Redesigning a minibinder against a HigA family antidote protein

The target is the addiction module antidote protein, HigA family, from Flavobacterium.

Target sequence: MDNNDNFIYNQKVKVIHPGIILRMELIDGRNLSIEEIAKSLNISPTTVGNLFEGLLPISSEIAINISSTYGGTPEHFIRLQNTYDLNIGKS

Starting binder, a 63-residue minibinder: SIVEEIVERLERAVKNREKEDFFRLFRFILRNQDQLTDRELHYFLYQLFQYYQEYKRFKRRLQ

Predicted structure:
């Protein structure tokens, strides 16, 4: 069975909002609270919540704060957001 | 290749159902983004997220 052809027909390229990716890593992976993350990123807990629900983009300022606090580079987080924005569509 | 390594580690994480395997792979993918196309990057992150959600559902049923 040719899994590559079946995969292409059965799903479009799926993307996940980078805020949901961050929720997975920071809450589940590192066991941080929303409040701790808000303080570390210098944003309100409400903004963290909206980011983690995929309702707000990772801005350049957030990308810088994430990378300086938790690791990675701002460019990597911005890439995740840009690719998400370019590929969101109806399935 | 890095793509083959990610596939193998994803399969191992799903089989072993160890939380740490999902997050180690997640961090490996993020750290090595420059070696992946945009399509590969988001495909793997999406698959990893989906399998991790299934892992969480499995763990909740046991607890």
């Amino acid at each position: 069975m040719d899994n590559n052809d079946n995969f292409i027909y059965n799903q479009k390229v799926k993307v996940i909002h980078p805020g949901i990716i961050l929720r997975m890593e920071l809450i589940d992976g590192r066991n941080l609270s929303i409040e701790e993350i808000a303080k570390s990123l210098n944003i309100s807990p409400t903004t963290v919540g909206n980011l983690f629900e995929g309702l707000l983009p990772i801005s350049s300022e957030i990308a810088i704060n994430i990378s300086s606090t938790y690791g990675g580079t701002p460019e990597h987080f911005i890439r995740l957001q840009n690719t998400y924005d370019l590929n969101i569509g109806k399935s | 290749s890095i793509v083959e390594e990610i596939v193998e580690r994803l399969e191992r994480a799903v089989k072993n159902r160890e939380k740490e395997d999902f997050f180690r792979l997640f961090r490996f993918i993020l750290r090595n983004q420059d070696q992946l196309t945009d399509r590969e990057l988001h495909y793997f992150l999406y698959q990893l997220f989906q399998y991790y959600q299934e892992y969480k559902r499995f763990k909740r049923r046991l607890q």

All structures and binding effects here are computed predictions, and experiments might show something different.

The first candidate changes lysine 19 to leucine in the binder's second helix. Modelling against the target places it below the starting design, which remains the reference. Lys19 hydrogen bonds to the backbone of target Asp28, whereas leucine makes no lasting contact. Its side chain has no donor to offer a backbone carbonyl, which probably accounts for the loss.

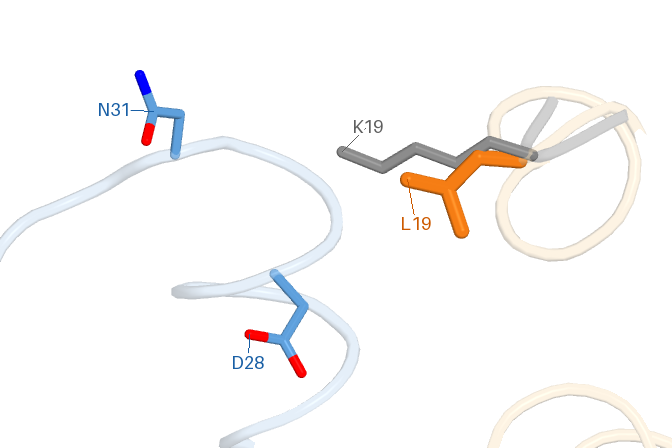
Lysine 19 to leucine beside target Asp28 and Asn31, with the old side chain gray, the new one orange and target residues blue. Dashes in these pictures mark polar contacts in a single prediction; a bond that most other predictions lack is treated as absent in the text.

Swapping in two replacements, leucine 30 to glutamine and histidine 42 to glutamine, is predicted to leave the binder stronger. In the second helix, position 30 trades a backbone hydrogen bond to target His76 for packing against it. In the third, Gln42 keeps the histidine's contacts with target Val15 and Thr83, gives up Leu80 and Tyr84, and hydrogen bonds to the Ile16 backbone. Binder Leu45 now reaches target Leu80, while binder Arg27 loses its salt bridge to target Glu25. A flexible amide may suit that stretch of backbone better than a ring, but the two replacements cannot be credited separately. This pair becomes the reference.

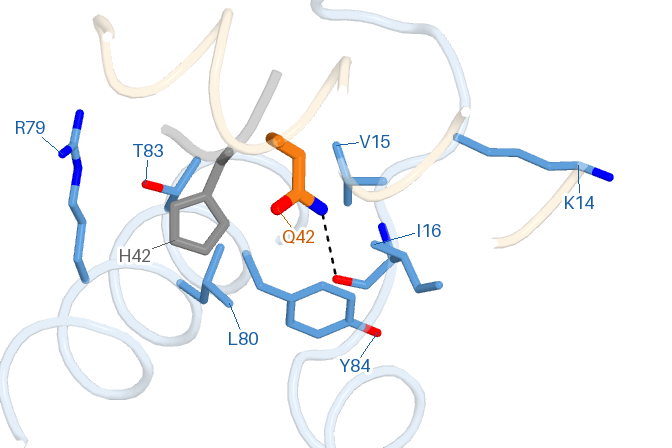
Histidine 42 to glutamine among target Lys14, Val15, Ile16, Arg79, Leu80, Thr83 and Tyr84.

What happens to predicted binding with lysine 19 to phenylalanine is that it falls sharply. As with leucine, the hydrogen bond to the target Asp28 backbone goes, and the ring finds no stable partner. Binder Phe22 picks up target Met24, but binder Phe23 and Tyr46 slip off target Asp28 and Ile16, respectively. Position 19 seems to need its polar tip, so lysine stays.

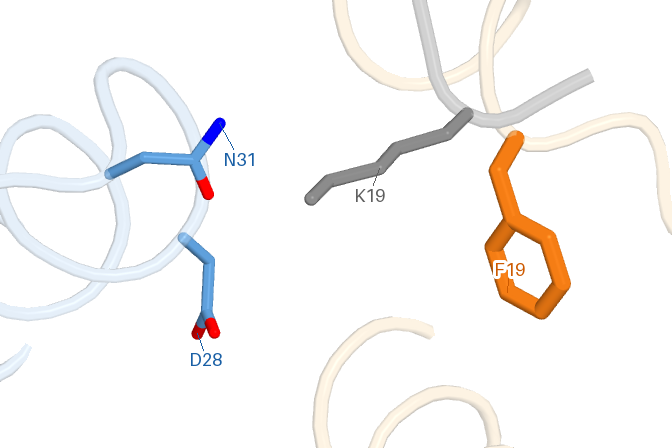
Lysine 19 to phenylalanine, with target Asp28 and Asn31.

Swap in arginine 39 to lysine, in the third helix, and the modelled binder ends up binding much like the reference. The arginine only grazes target Asn87, and the lysine only grazes target Phe7 and Val13. Exchanging one positive side chain for another at the rim appears to matter little, even though binder Gln42 gains a hydrogen bond to the target Leu80 backbone. The replacement is not kept.

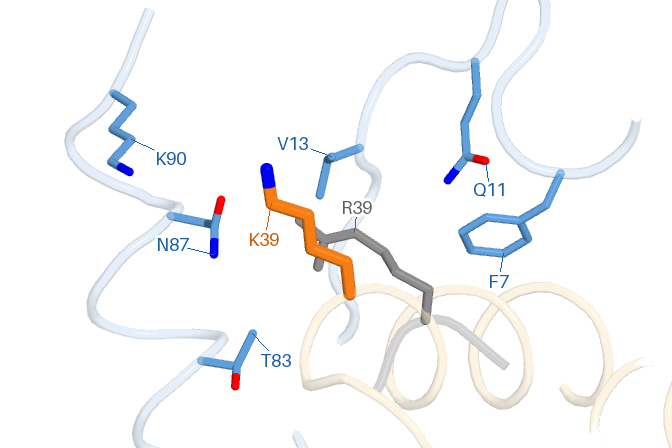
Arginine 39 to lysine near target Phe7, Gln11, Val13, Thr83, Asn87 and Lys90.

There is reason to expect that glutamine 33 to alanine with arginine 39 to glutamate makes binding neither much stronger nor much weaker. Ala33, at the end of the second helix, keeps the backbone hydrogen bond to target Arg79 but loses the glutamine's bond and packing with target His76. Binder Gln30 and Leu41 take up new contacts with that histidine, which may compensate, and Glu39 rests against target Ile8. The reference is unchanged.

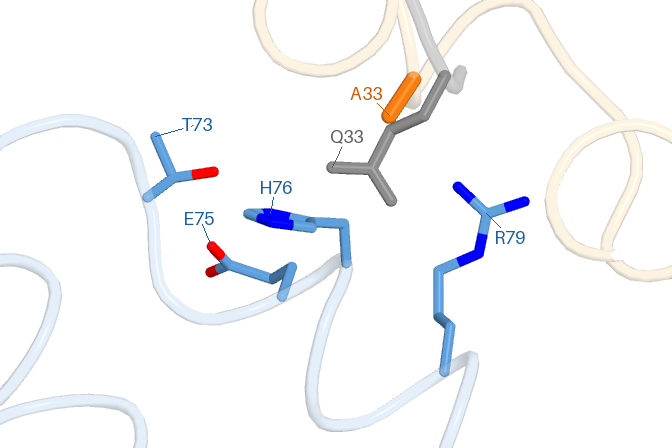
Glutamine 33 to alanine, with target Thr73, Glu75, His76 and Arg79.

Modelling phenylalanine 26 to tyrosine, in the second helix, places the candidate above the reference. The ring still lies against target Ile21 and Glu25, and now also packs against target His76 and hydrogen bonds to it. Binder Gln42 also gains packing with target Leu80 and a bond to its backbone. The likely benefit is that a single added hydroxyl reaches a polar partner without sacrificing the existing fit. Tyr26 is carried forward in the new reference.

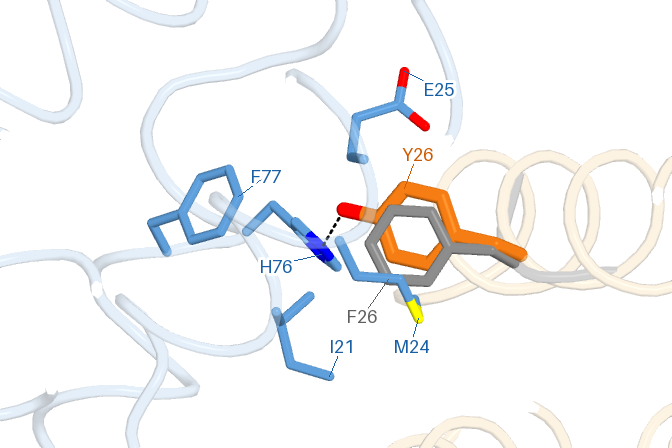
Phenylalanine 26 to tyrosine among target Ile21, Met24, Glu25, His76 and Phe77.

Swapping in phenylalanine 23 to tyrosine and glutamine 33 to histidine is expected to leave a much weaker binder. Tyr23, in the second helix, hydrogen bonds to the backbone of target Met24 and Gly29 but leaves Asp28. His33 gains a bond to target Arg79 and packing with Glu75, yet loses the bond to His76. Meanwhile binder Tyr26 stops packing against target His76, and binder Tyr52 loses its bond to target Asp28. The new bonds may come at the expense of better ones, and neither replacement is kept.

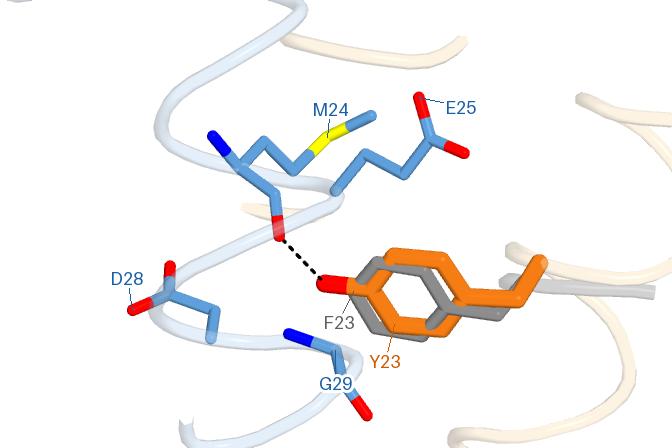
Phenylalanine 23 to tyrosine, with target Met24, Glu25, Asp28 and Gly29.

With glutamine 33 to glutamate and aspartate 38 to alanine, predicted binding goes down. Glu33 retains the glutamine's contacts and adds a salt bridge to target Arg79. Ala38, at the start of the third helix, loses the aspartate's bridge to that same arginine and hardly reaches the target. Supplying the negative charge from a different position seems a poor substitute, although either replacement could be responsible. The reference stands.

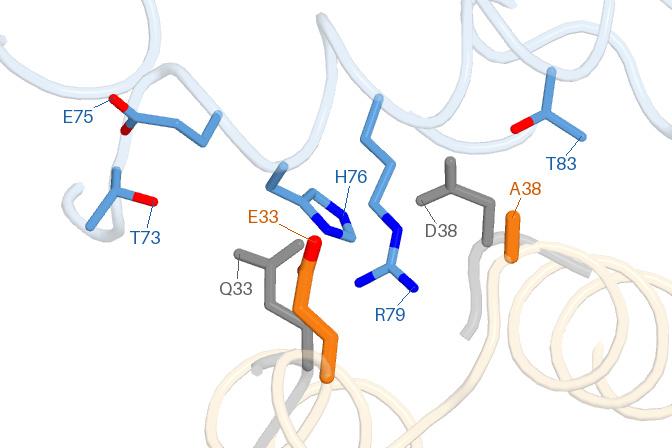
Glutamine 33 to glutamate and aspartate 38 to alanine, with target Thr73, Glu75, His76, Arg79 and Thr83.

Swap in leucine 41 to alanine and phenylalanine 49 to aspartate, both in the third helix, and the binder is predicted to end up about where the reference is. Ala41 loses the leucine's packing against target Arg79 and only brushes Leu80, while Asp49 keeps target Ile16 but loses Ile20. Giving up so much hydrophobic surface would ordinarily be costly, and small gains elsewhere, such as binder Tyr26 reaching target Met24, do not clearly explain the tie. Leu41 and Phe49 stay.

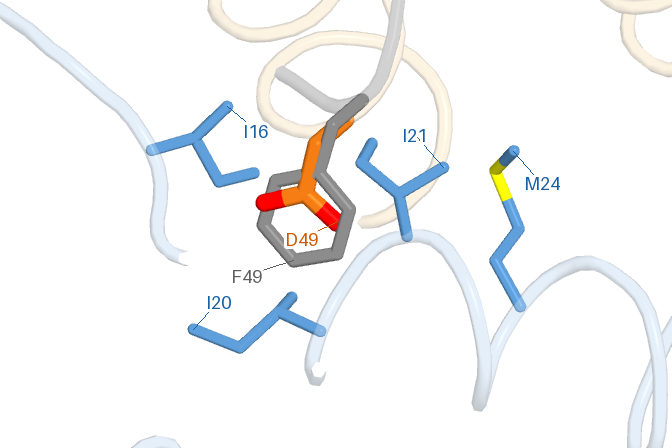
Phenylalanine 49 to aspartate beside target Ile16, Ile20, Ile21 and Met24.

There is reason to expect that tyrosine 46 to phenylalanine leaves binding essentially as it is. Either ring, projecting from the third helix, packs against target Lys14 and Ile16. Unlike at position 26, the hydroxyl makes no hydrogen bond to the target, so the ring presumably does the work. The reference keeps its tyrosine.

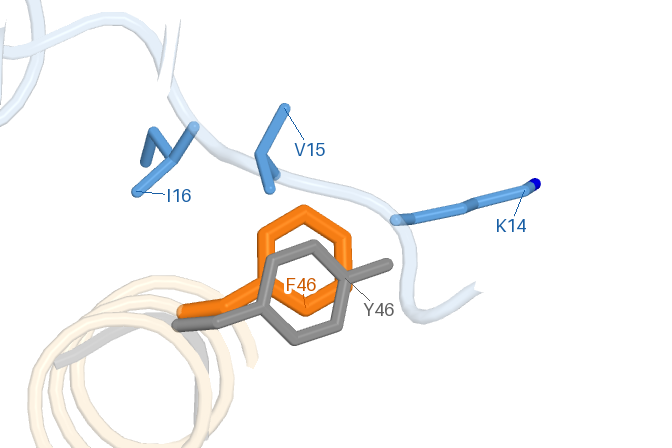
Tyrosine 46 to phenylalanine against target Lys14, Val15 and Ile16.

Modelling arginine 39 to tyrosine together with tyrosine 52 to arginine places the candidate far below the reference. Tyr39 packs more closely against target Val13. In the third helix, Tyr52 had packed against target Met24 and Asp28 and hydrogen bonded to the aspartate. Arg52 forms a salt bridge with Asp28 but leaves Met24. Binder Tyr26 also loses its packing with target His76, and binder Gln42 lets go of target Leu80. A charge pair may not make up for the ring, though the replacements are not separated here. Both are dropped.

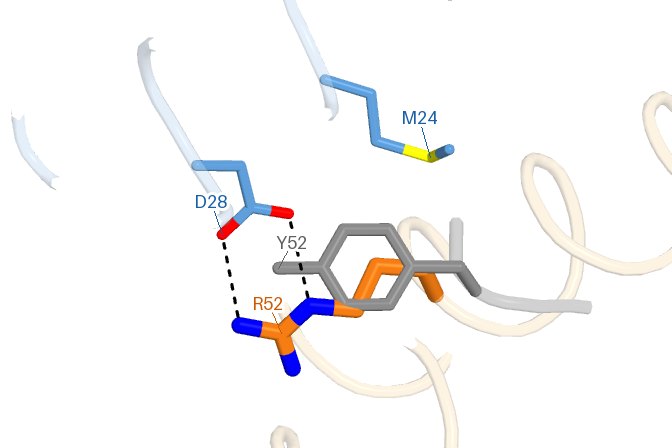
Tyrosine 52 to arginine, with target Met24 and Asp28.

Swapping in phenylalanine 23 to isoleucine and leucine 48 to arginine should, by prediction, leave a weaker binder. Where Phe23 covered target Met24, Asp28 and Gly29, Ile23 touches only Gly29. Arg48, in the third helix, packs against target Met24, which the leucine scarcely reached, and binder Gln42 again loses target Leu80. A charged group may sit poorly beside the methionine, but the pair cannot tell us which replacement is at fault. The reference holds.

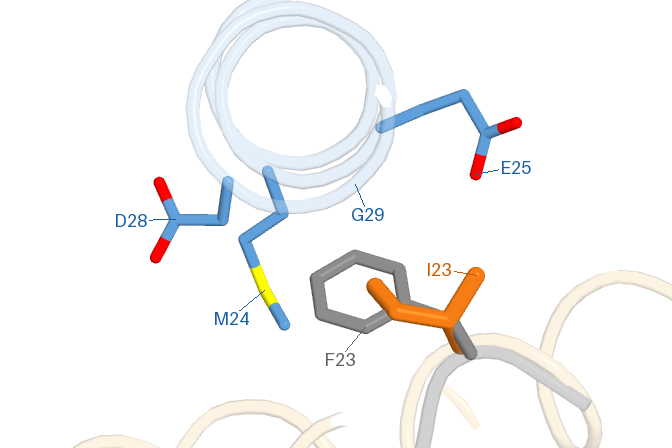
Phenylalanine 23 to isoleucine, with target Met24, Glu25, Asp28 and Gly29.

What happens with tyrosine 52 to methionine is that computed binding drops steeply. Methionine still packs against target Met24 and Asp28 but has no hydroxyl to bond to the carboxylate, and binder Gln42 loses its hold on target Leu80. Taken with the arginine variant, this suggests that position 52 needs both a packing surface and a donor. Tyr52 provides both and is retained.

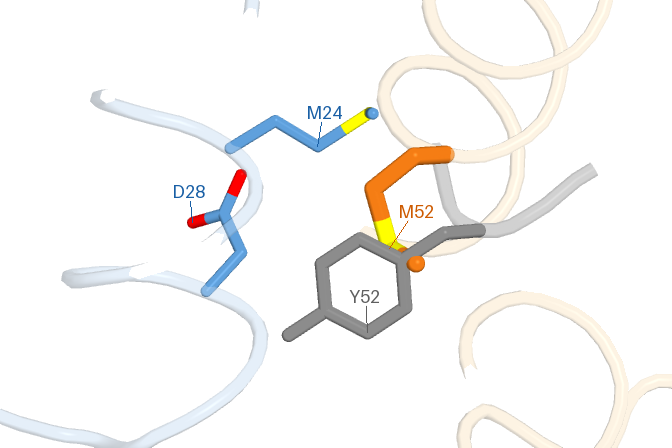
Tyrosine 52 to methionine, with target Met24 and Asp28.

Swap in glutamine 33 to tyrosine and the modelled binder ends up far weaker. The ring actually touches more of the target, packing against Thr73, Glu75, His76 and Arg79 and hydrogen bonding to Thr73 and Glu75. However, the glutamine's bond to target His76 goes, as does binder Tyr26's packing against that residue. Since alanine at 33 was tolerated in its pair, the missing bond is unlikely to be the whole cause. More probably a ring here disturbs the fit around the histidine. Gln33 stays.

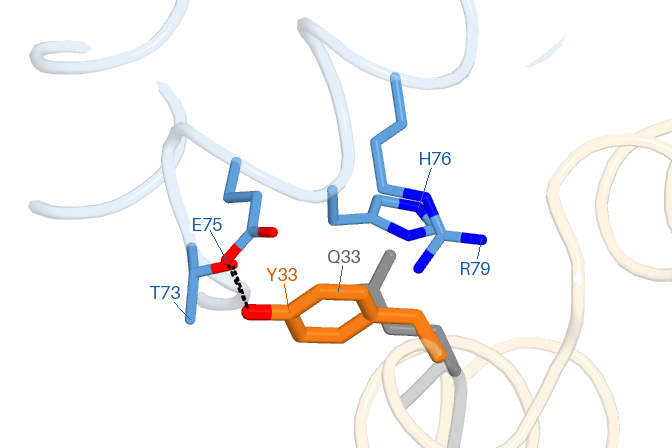
Glutamine 33 to tyrosine among target Thr73, Glu75, His76 and Arg79.

There is reason to expect that glutamine 33 to histidine with aspartate 38 to asparagine makes binding much weaker. Both new side chains hydrogen bond to target Arg79, but neutral Asn38 cannot form the salt bridge, and His33 loses the bond to target His76. Binder Gln42 loses its bonds to the backbone of target Ile16 and Leu80. Binder Tyr26 stops packing against target His76, as it has with every ring tried at 33. Either replacement could contribute, and neither is adopted.

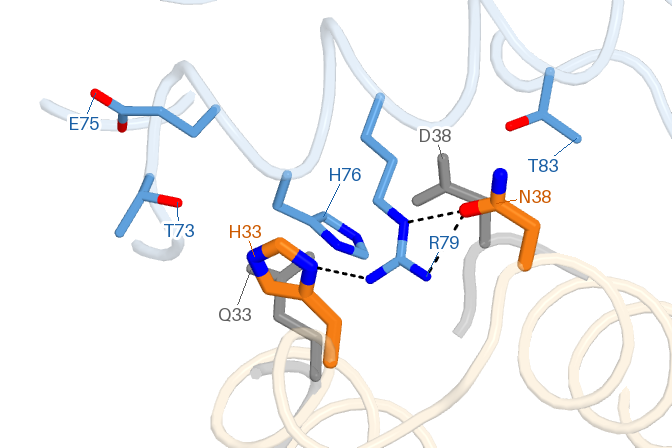
Glutamine 33 to histidine and aspartate 38 to asparagine, with target Thr73, Glu75, His76, Arg79 and Thr83.

Modelling phenylalanine 23 to alanine with aspartate 34 to alanine puts the candidate far beneath the reference. Position 34, at the end of the second helix, only skims target Arg79 either way, whereas Ala23 loses all of the ring's packing with target Met24, Asp28 and Gly29. Binder Gln42 and Tyr46 also come away from target Leu80 and Ile16, respectively. The gap at 23 is the likelier cause, although it is not tested alone. The reference is kept.

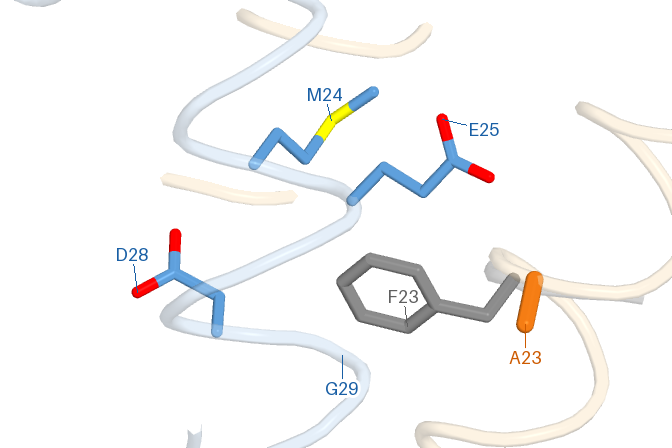
Phenylalanine 23 to alanine, with target Met24, Glu25, Asp28 and Gly29.

Swapping in aspartate 38 to tyrosine is predicted to leave the binder much weaker. The ring packs against target Arg79 and Thr83, but the salt bridge is gone, along with binder Thr37's backbone bond to that arginine and binder Gln42's contacts with target Leu80. This replacement comes alone and agrees with the alanine and asparagine pairs, so the negative charge at 38 very likely matters. Asp38 remains.

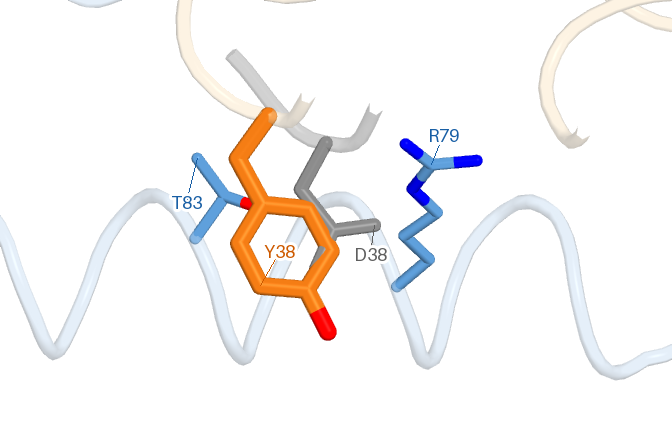
Aspartate 38 to tyrosine beside target Arg79 and Thr83.

With phenylalanine 23 to isoleucine and glutamine 47 to aspartate, predicted binding goes up. This time Ile23 packs against target Met24 as well as Gly29, giving up only Asp28, and binder Tyr26 also reaches target Met24. Position 47, in the third helix, has no persistent contact with the target before or after. Because the same isoleucine fared worse alongside Arg48, the accompanying replacement evidently matters, but the contacts do not show what Asp47 contributes. Both enter the new reference.

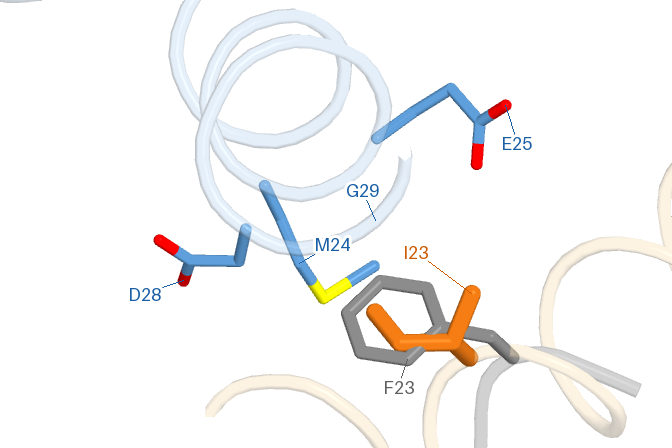
Phenylalanine 23 to isoleucine, with target Met24, Glu25, Asp28 and Gly29.

Swap in lysine 19 to phenylalanine and tyrosine 52 to leucine, and the binder is expected to end up much weaker. Phe19 now packs against target Asp28 and Gly29 but cannot bond to the backbone, while Leu52 keeps only target Met24. Both side chains thus lose their hydrogen bonds to target Asp28, and binder Gln42 loses its bonds to target Ile16 and Leu80. This fits the earlier losses at each position, and the reference stands.

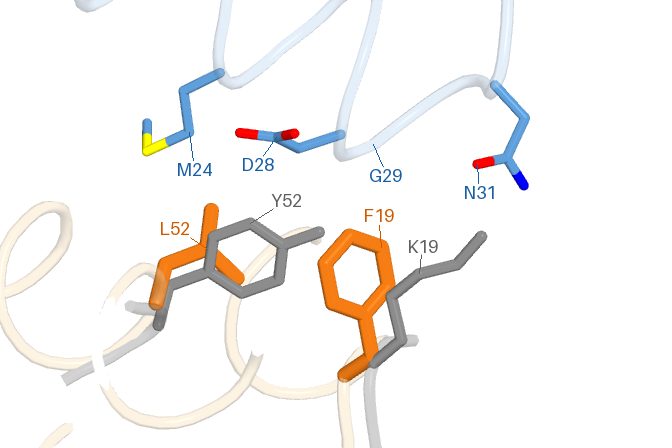
Tyrosine 52 to leucine and lysine 19 to phenylalanine, with target Met24, Asp28, Gly29 and Asn31.

The best design overall carries phenylalanine 23 to isoleucine, phenylalanine 26 to tyrosine, leucine 30 to glutamine, histidine 42 to glutamine and glutamine 47 to aspartate. It is predicted to bind far better than the starting design, with a confidently modelled interface.

Final binder: SIVEEIVERLERAVKNREKEDFIRLYRFIQRNQDQLTDRELQYFLYDLFQYYQEYKRFKRRLQ

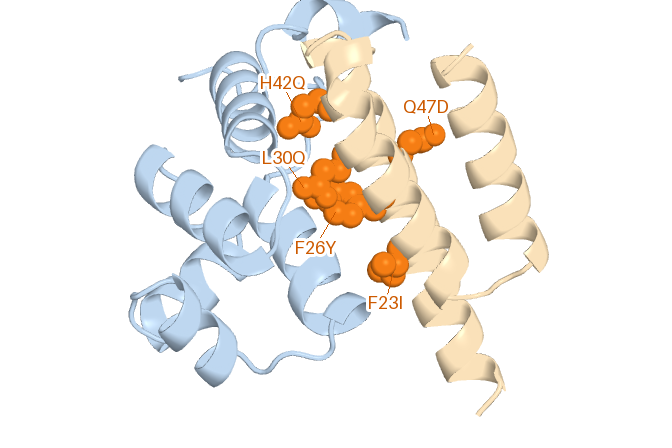
The whole final complex, with the target pale blue, the binder pale orange and side chains that differ from the start as orange spheres.

For this target, the predictions favor well-placed polar groups around a hydrophobic patch. Target Asp28 calls for a lysine at binder position 19 to reach its backbone and a tyrosine at 52 to bond to it while covering Met24, with binder Lys56 adding a salt bridge. Target His76 is best served by a tyrosine at 26, flanked by glutamines at 30 and 33, and target Arg79 by an aspartate at 38. Glutamine at 42, which arrived in a pair, links the backbone of target Ile16 and Leu80, and its contacts often fray in weaker candidates. Position 23 appears to need a hydrophobic side chain large enough to cover target Met24 and Gly29. Binder Leu41, Leu45, Tyr46 and Phe49 supply further packing, although 41, 46 and 49 tolerate the replacements tried, as does 39 with lysine or glutamate. The predictions argue against purely hydrophobic side chains at 19 or 52, rings at 33, and removing the charge at 38, even when the new residue touches more of the target.